# Antibody substitutions at the surface of a Vibrio antirestriction protein

The site on this Vibrio antirestriction protein posed a problem of mixed chemistry. Aromatic side chains, which usually favor nonpolar cover, shared a surface with acidic and basic groups, which are costly to strip of water. The binder, an antibody Fv, had to accommodate both. All structures and outcomes here were computed, and none was checked by experiment.

Target sequence: MIVPSKDRLDFLPSMCGTKKSNFNLFEANLYRLAENKITGYSGSYWEFCKHETSIGTAYWLYPNLGDVELTQADNWFHEVVKDETAGIALSLMMLNLFIWYWHDKQDSELQRHYQNRYDALREYALTRSDADTIFRFLD

Starting Fv: VH: EVQLVESGGGLVQPGGSLRLSCAASGFTISDYPMHWVRQAPGKGLEWVAATNPKRDETTYADSVKGRFTISADTSKNTAYLQMNSLRAEDTAVYYCARNRGSSGTALAYWGQGTLVTVSS VL: DIQMTQSPSSLSASVGDRVTITCRASQSSIFSVAWYQQKPGKAPKLLIYSIDRLQSGVPSRFSGSRSGTDFTLTISSLQPEDFATYYCQQKTFPITFGQGTKVEIK

Predicted starting complex, target first:
Amino acid sequence: MIVPSKDRLDFLPSMCGTKKSNFNLFEANLYRLAENKITGYSGSYWEFCKHETSIGTAYWLYPNLGDVELTQADNWFHEVVKDETAGIALSLMMLNLFIWYWHDKQDSELQRHYQNRYDALREYALTRSDADTIFRFLD
Amino acid sequence: EVQLVESGGGLVQPGGSLRLSCAASGFTISDYPMHWVRQAPGKGLEWVAATNPKRDETTYADSVKGRFTISADTSKNTAYLQMNSLRAEDTAVYYCARNRGSSGTALAYWGQGTLVTVSS
Amino acid sequence: DIQMTQSPSSLSASVGDRVTITCRASQSSIFSVAWYQQKPGKAPKLLIYSIDRLQSGVPSRFSGSRSGTDFTLTISSLQPEDFATYYCQQKTFPITFGQGTKVEIK
């Protein structure tokens, strides 16, 4: 479910917590991950999306690019996928990295926050028709 | 049914060479990454090498880089591990394994293994 | 290389017990794990891939989960055929396995 324009300013605080430096860091690193994993990525308008699950709200972002070539050298994933498929995969990857980041900073509250966001998005991703593709990228 | 059968193990002196084979049936070897995993007597599992014949990619554990070469022959549906400059610490049962899917690294199918002993 | 540390290294349990094995990576880059069962003289068998997804033909008493930075294999009610050694695997090249957890009959 794409977040309406009027609600976009609240999206990153809802996903990442209200501290501005934290959600700016998440956003910047997500775009850097896209540069690494999407062939030929040079920037895009990003859609902000959410979906309610039984264990919380799933939040994700995707580049509005249509089909993209998504790559993962660390497990030999190389496929053309829909932009939202790539976005969910990259959002899960960034949420995972932030679980580890806040674990290493010994901030159990932020670690638990990102764990909750990760679990909700993963729950949603498992219900999708492209679930197999998302988890082959992350596998 | 997917089957993997390793062969070519045996006793070899340090500094020697040996070539292991992994005969595959029930799938086309060029469609899936293939791996070698070894297990020294009484020890745990150690990944050795992988090949992705579809993209002509290979990767190796640091302990074997420069000494071992993984390859695949699609006409024979067989993967190989060429082992050169063998050392005593290479003594192990060597398993061939197939990737679960065309990407990722979960190893869904395994052979029964072939024993390599490196000893004077 | 990413090191995978399993705990415990061994455990003794009775048929019907709930068994939990934990695996933790040395580095923050790990995203996913797989779990394997190995019986003496046999090849490893894939149980769980992608943290919690059950491989075809694996009984539902096996489950995987993640809590924070810890990955867990659970056997909900241990059966006689489950006495084996269990390995976790981190899934980025170069692939590494945990050191193994031996599950023995009490």

Residues are numbered sequentially along each chain, without an antibody numbering scheme. At the start, the heavy chain and light-chain CDR-L3 surrounded target Asp74 to His78, while the rest of the light chain lay mainly against the target's helices. Each mutant was made from, and compared with, the best design so far.

## 1. Heavy-chain A106V and light-chain S28G

Heavy-chain A106V with light-chain S28G gave a predicted gain of affinity, and both were carried forward. In CDR-H3, Ala106 had hardly reached target Asp139, whereas the larger valine rested against it. In CDR-L1, glycine gave up most of Ser28's contact with target Trp100, and neighboring Ser29 took over. Light-chain Ser32 stopped packing against target Asp139. A snugger fit at valine or a more flexible loop may have helped, but the two were not separated.

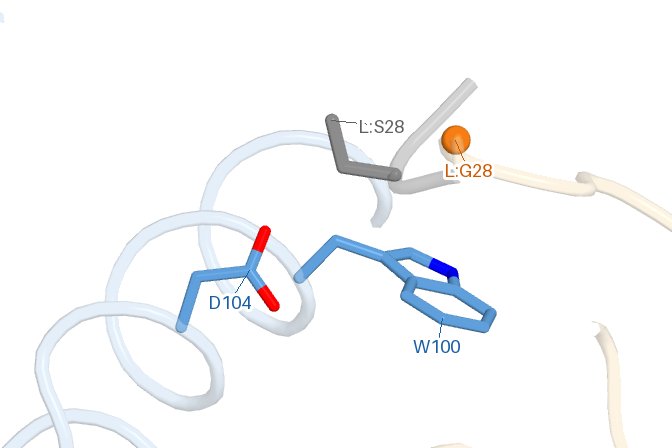
Light-chain S28G near target Trp100 and Asp104, with the old side chain in gray, the new in orange and target residues in blue. Only one of the repeated predictions is pictured each time, with dashes for its possible hydrogen bonds; a bond that most other predictions lack is treated as absent in the text.

## 2. Light-chain I30Y and F93I

Light-chain I30Y and F93I together weakened predicted binding and were dropped. Ile30 in CDR-L1 had lain against target Trp100, with backbone hydrogen bonds to it and to Asn96; tyrosine only grazed Asn96. In CDR-L3, Ile93 kept the backbone hydrogen bond to target Asp74 and the contact with Trp76, but lost phenylalanine's packing against Asp74 and Asn75. Either change could have been responsible.

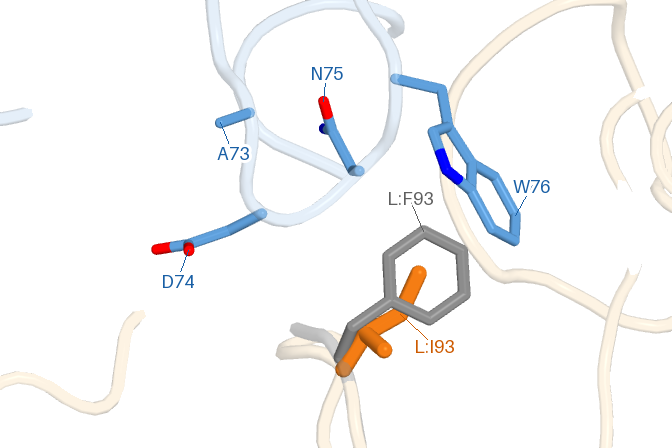
Light-chain F93I beside target Asp74, Asn75 and Trp76.

## 3. Light-chain F31I and F93L

Our model estimated that light-chain F31I with F93L left binding about the same, and neither was kept. Ile31 in CDR-L1 stayed on target Met93 and Asn96 but exchanged Leu97 for Tyr118 and Leu138, remaining in largely nonpolar surroundings. Leu93 held on to target Asp74 and Trp76 but not Asn75. Both substitutions may have been tolerated, or their effects may have canceled.

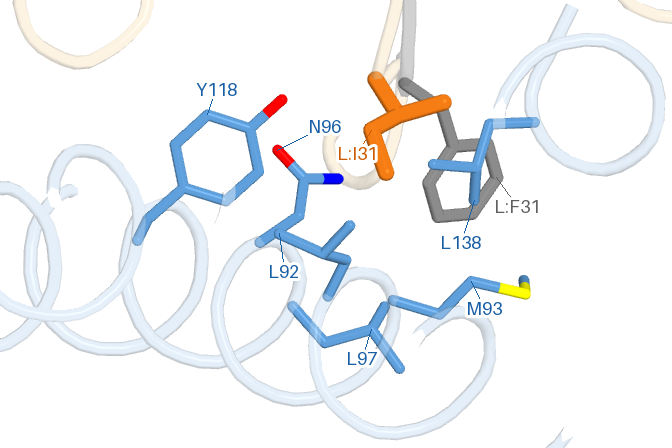
Light-chain F31I among target Met93, Asn96, Leu97, Tyr118 and Leu138.

## 4. Heavy-chain S103G

The mutant bearing heavy-chain S103G was predicted to bind about as tightly as the best design so far, and was set aside. Ser103 in CDR-H3 had rested on target Phe77, which glycine only brushed. Heavy-chain Ser102 gained a hydrogen bond to target Glu79, perhaps making up for that small loss.

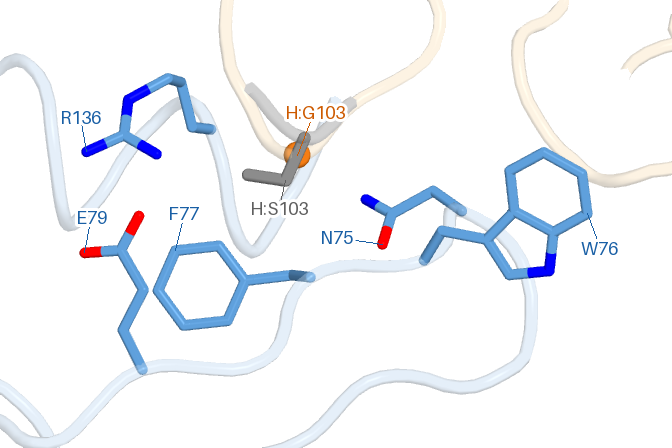
Heavy-chain S103G near target Phe77, Glu79 and Arg136.

## 5. Light-chain S32K

For light-chain S32K, the predicted outcome was a large loss of affinity, and serine stayed. Ser32 in CDR-L1 had hydrogen-bonded to target Asp139. Lysine formed a salt bridge there and also reached target Leu138 and the Phe135 backbone, but light-chain Ser50 lost its own hydrogen bond to Asp139. Burying a long, charged side chain where a small hydroxyl had fitted probably cost more than the salt bridge returned.

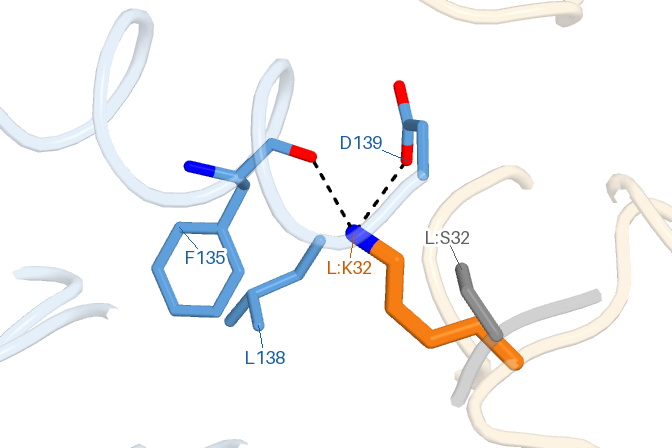
Light-chain S32K beside target Phe135, Leu138 and Asp139.

## 6. Light-chain K91V

Light-chain K91V improved predicted binding and was carried forward. Lys91 in CDR-L3 had both packed against target Asp139 and formed a salt bridge with it; valine kept only the packing. The contacts alone did not explain the gain. Since light-chain Ser32 and Ser50 already offered hydrogen bonds to Asp139, a compact neutral residue may have filled the space without the cost of dehydrating lysine.

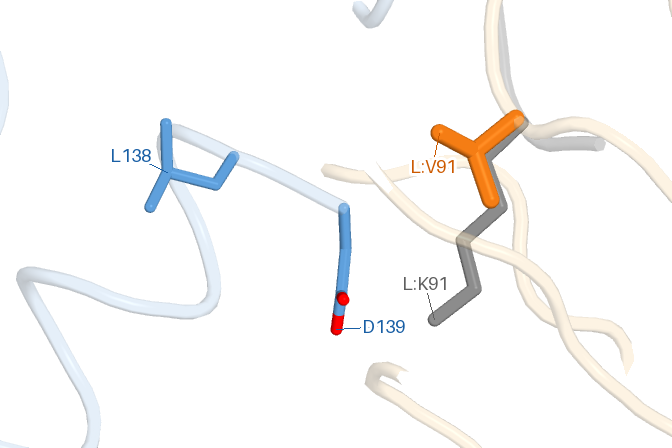
Light-chain K91V beside target Leu138 and Asp139.

## 7. Light-chain I30Y

Our model estimated that light-chain I30Y alone made little difference to binding, and it was not kept. Tyrosine retained the backbone hydrogen bond to target Asn96 but lost both the bond and the packing to Trp100. Light-chain Ala25 came into contact with that ring and may have compensated. The result pointed to F93I as the likelier liability in mutant 2, although the background had since changed.

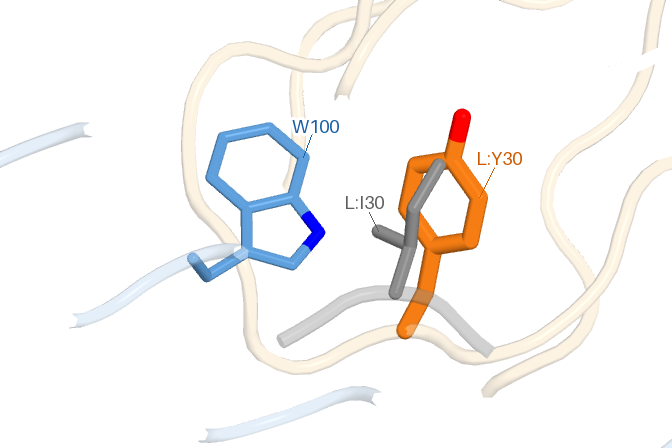
Light-chain I30Y near target Trp100.

## 8. Heavy-chain S103R and light-chain F93M

The mutant bearing heavy-chain S103R and light-chain F93M was predicted to bind far less tightly than the best design so far, and was discarded. Arginine stayed on target Phe77 and added a salt bridge to Glu79. Methionine, like the other replacements for Phe93, lost target Asn75. Heavy-chain Glu57 and Thr59 also stopped packing on target Trp76, and Val106 on Asp139. Similar changes around Trp76 had been tolerated in mutant 3, so the bulky arginine was a plausible but unproven cause.

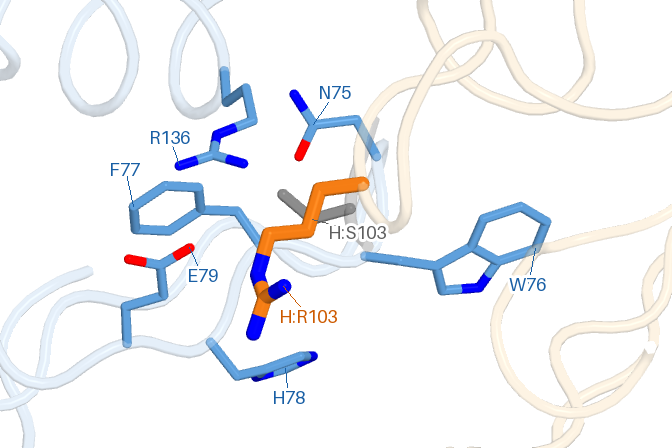
Heavy-chain S103R near target Phe77 and Glu79.

## 9. Light-chain V91D

With light-chain V91D, the predicted outcome was a steep loss of affinity, so valine remained. Aspartate still lay against target Asp139, which brought like charges together and probably caused repulsion. Farther away, light-chain Ile30 lost its hold on target Trp100. Of the lysine, valine and aspartate tried here, the neutral residue fared best.

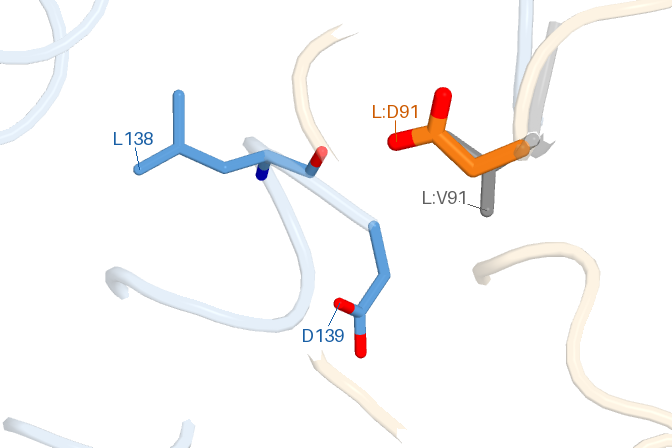
Light-chain V91D beside target Leu138 and Asp139.

## 10. Light-chain F93I

Light-chain F93I on its own weakened predicted binding and was rejected. The backbone hydrogen bond to target Asp74 survived, as did packing on Asp74 and Trp76, but contact with Asn75 went. Around target Trp76, heavy-chain His35 moved in and Glu57 switched from packing to hydrogen bonding. The flat phenyl ring seemed to fit this stretch better than isoleucine. Losing Asn75 was probably not the whole explanation, since the leucine mutant had lost it without a net penalty.

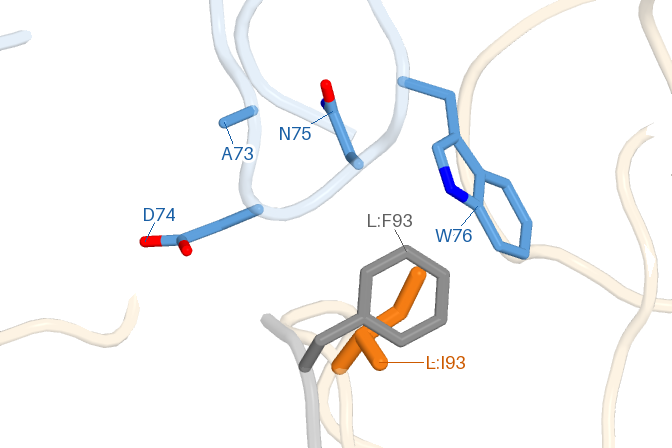
Light-chain F93I against target Asp74, Asn75 and Trp76.

## 11. Heavy-chain G101D and light-chain D52T

Our model estimated that heavy-chain G101D with light-chain D52T boosted binding, and both were retained. Gly101 in CDR-H3 had made no lasting contact, whereas aspartate settled against target Arg136, a favorable pairing of charges even without a salt bridge. In CDR-L2, threonine replaced Asp52's salt bridge to target Arg122 with a hydrogen bond, and neighboring Arg53 gained a salt bridge to target Asp132. Charges may have been better matched overall, though neither substitution was tried alone.

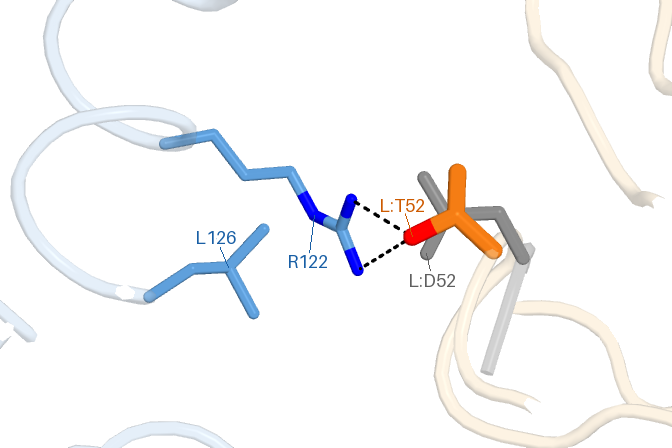
Light-chain D52T near target Arg122 and Leu126.

## 12. Heavy-chain N52Q and light-chain G28D

The mutant bearing heavy-chain N52Q and light-chain G28D was expected to bind about as tightly as the best design so far, and was not adopted. Glutamine in CDR-H2 lay against target Trp76 as asparagine had. Light-chain Asp28, like glycine, scarcely met target Trp100. The unchanged contacts were consistent with a conservative swap and a peripheral one.

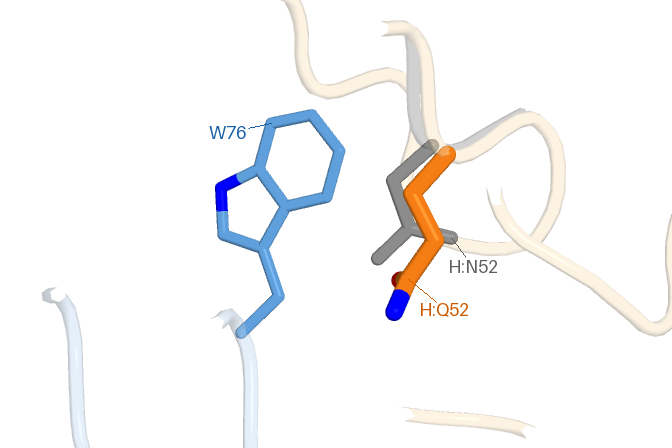
Heavy-chain N52Q beside target Trp76.

## 13. Heavy-chain N52W and light-chain T52W

For heavy-chain N52W with light-chain T52W, the predicted outcome was a loss of affinity, and both were dropped. The heavy-chain tryptophan kept the contact with target Trp76. The light-chain tryptophan spread over target Tyr118, Arg122 and Phe135, but the hydrogen bonds to Arg122 from Thr52 and the light-chain Ser50 backbone disappeared. Extra ring contact may have been a poor trade for those bonds, although crowding in the heavy chain could also have contributed.

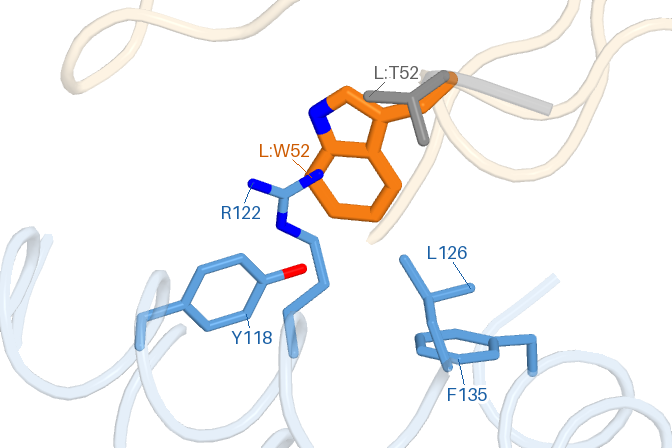
Light-chain T52W among target Tyr118, Arg122, Leu126 and Phe135.

## 14. Heavy-chain T58G and light-chain S29R

Heavy-chain T58G with light-chain S29R had no clear effect on predicted binding, and neither was kept. Arginine in CDR-L1 preserved serine's contact with target Trp100 and added a salt bridge to Asp104. In CDR-H2, glycine lost threonine's marginal contact with target Trp76, while Arg55 let go of target His78. Gains in one loop may have offset losses in the other.

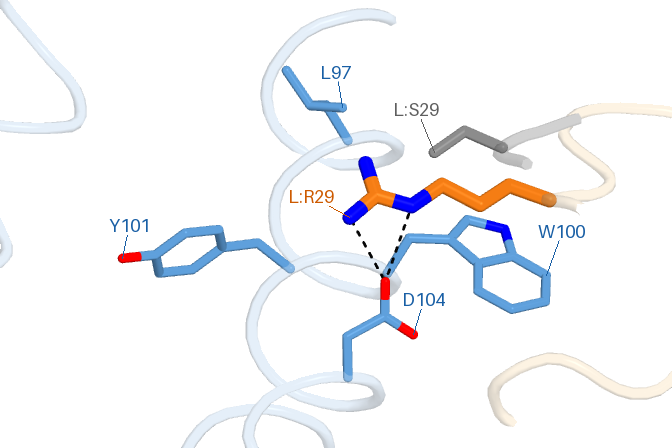
Light-chain S29R near target Trp100 and Asp104.

## 15. Heavy-chain E57S and light-chain G28Y

Our model estimated that heavy-chain E57S with light-chain G28Y diminished binding, so neither was adopted. Serine in CDR-H2 still touched target Trp76, as glutamate had, and tyrosine rested on target Trp100, which glycine had hardly reached. These contacts did not account for the decline.

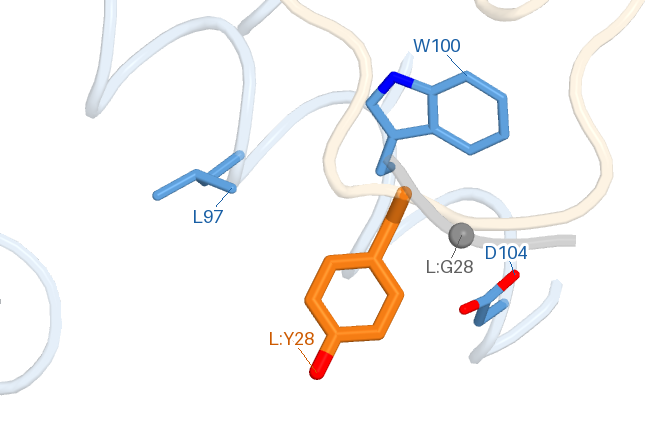
Light-chain G28Y near target Leu97, Trp100 and Asp104.

## What the predictions favor at this site

Mutant 11 was the best design overall, with a confidently modelled interface and far stronger predicted binding than the start. It carried heavy-chain G101D and A106V and light-chain S28G, D52T and K91V.

Final Fv: VH: EVQLVESGGGLVQPGGSLRLSCAASGFTISDYPMHWVRQAPGKGLEWVAATNPKRDETTYADSVKGRFTISADTSKNTAYLQMNSLRAEDTAVYYCARNRDSSGTVLAYWGQGTLVTVSS VL: DIQMTQSPSSLSASVGDRVTITCRASQGSIFSVAWYQQKPGKAPKLLIYSITRLQSGVPSRFSGSRSGTDFTLTISSLQPEDFATYYCQQVTFPITFGQGTKVEIK

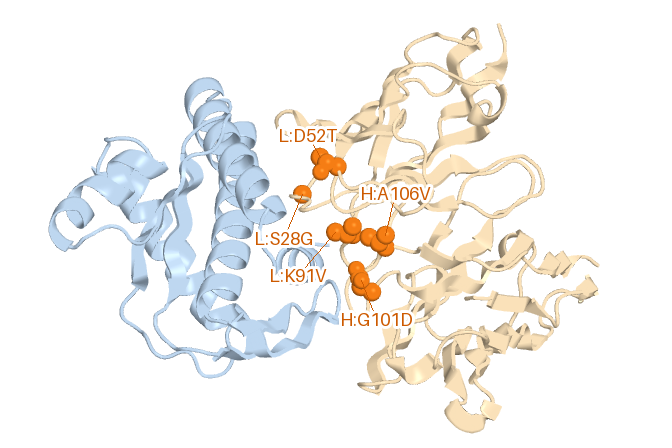
The final complex, with the target in pale blue, the binder in pale orange and side chains that differ from the start as orange spheres.

The predictions favored keeping both target tryptophans covered. Trp76 was surrounded by heavy-chain Pro33, Ala50, Asn52, Glu57 and Thr59 and by light-chain Phe93, where the aromatic ring was preferred to isoleucine. Backbone hydrogen bonds from light-chain Phe93 and heavy-chain Gly104 held target Asp74 and Asn75. Light-chain Ser29, Ile30 and Thr69 covered target Trp100, with nonpolar Phe31 against the neighboring Met93 and Leu97.

Around target Asp139, the predictions favored compact, uncharged side chains: hydroxyls at light-chain 32 and 50, and valines at light-chain 91 and heavy-chain 106. The best design also placed a small hydrogen-bonding residue, light-chain Thr52, at target Arg122, and an acid, heavy-chain Asp101, at Arg136, though these two were only assessed together.

The clearest things to avoid were lysine at light-chain 32 and charge at light-chain 91, especially an acid. Large residues at either chain's position 52, heavy-chain 103 or light-chain 28 were suspect, but appeared only in paired substitutions. An added salt bridge or aromatic contact was not in itself a sign of better predicted binding.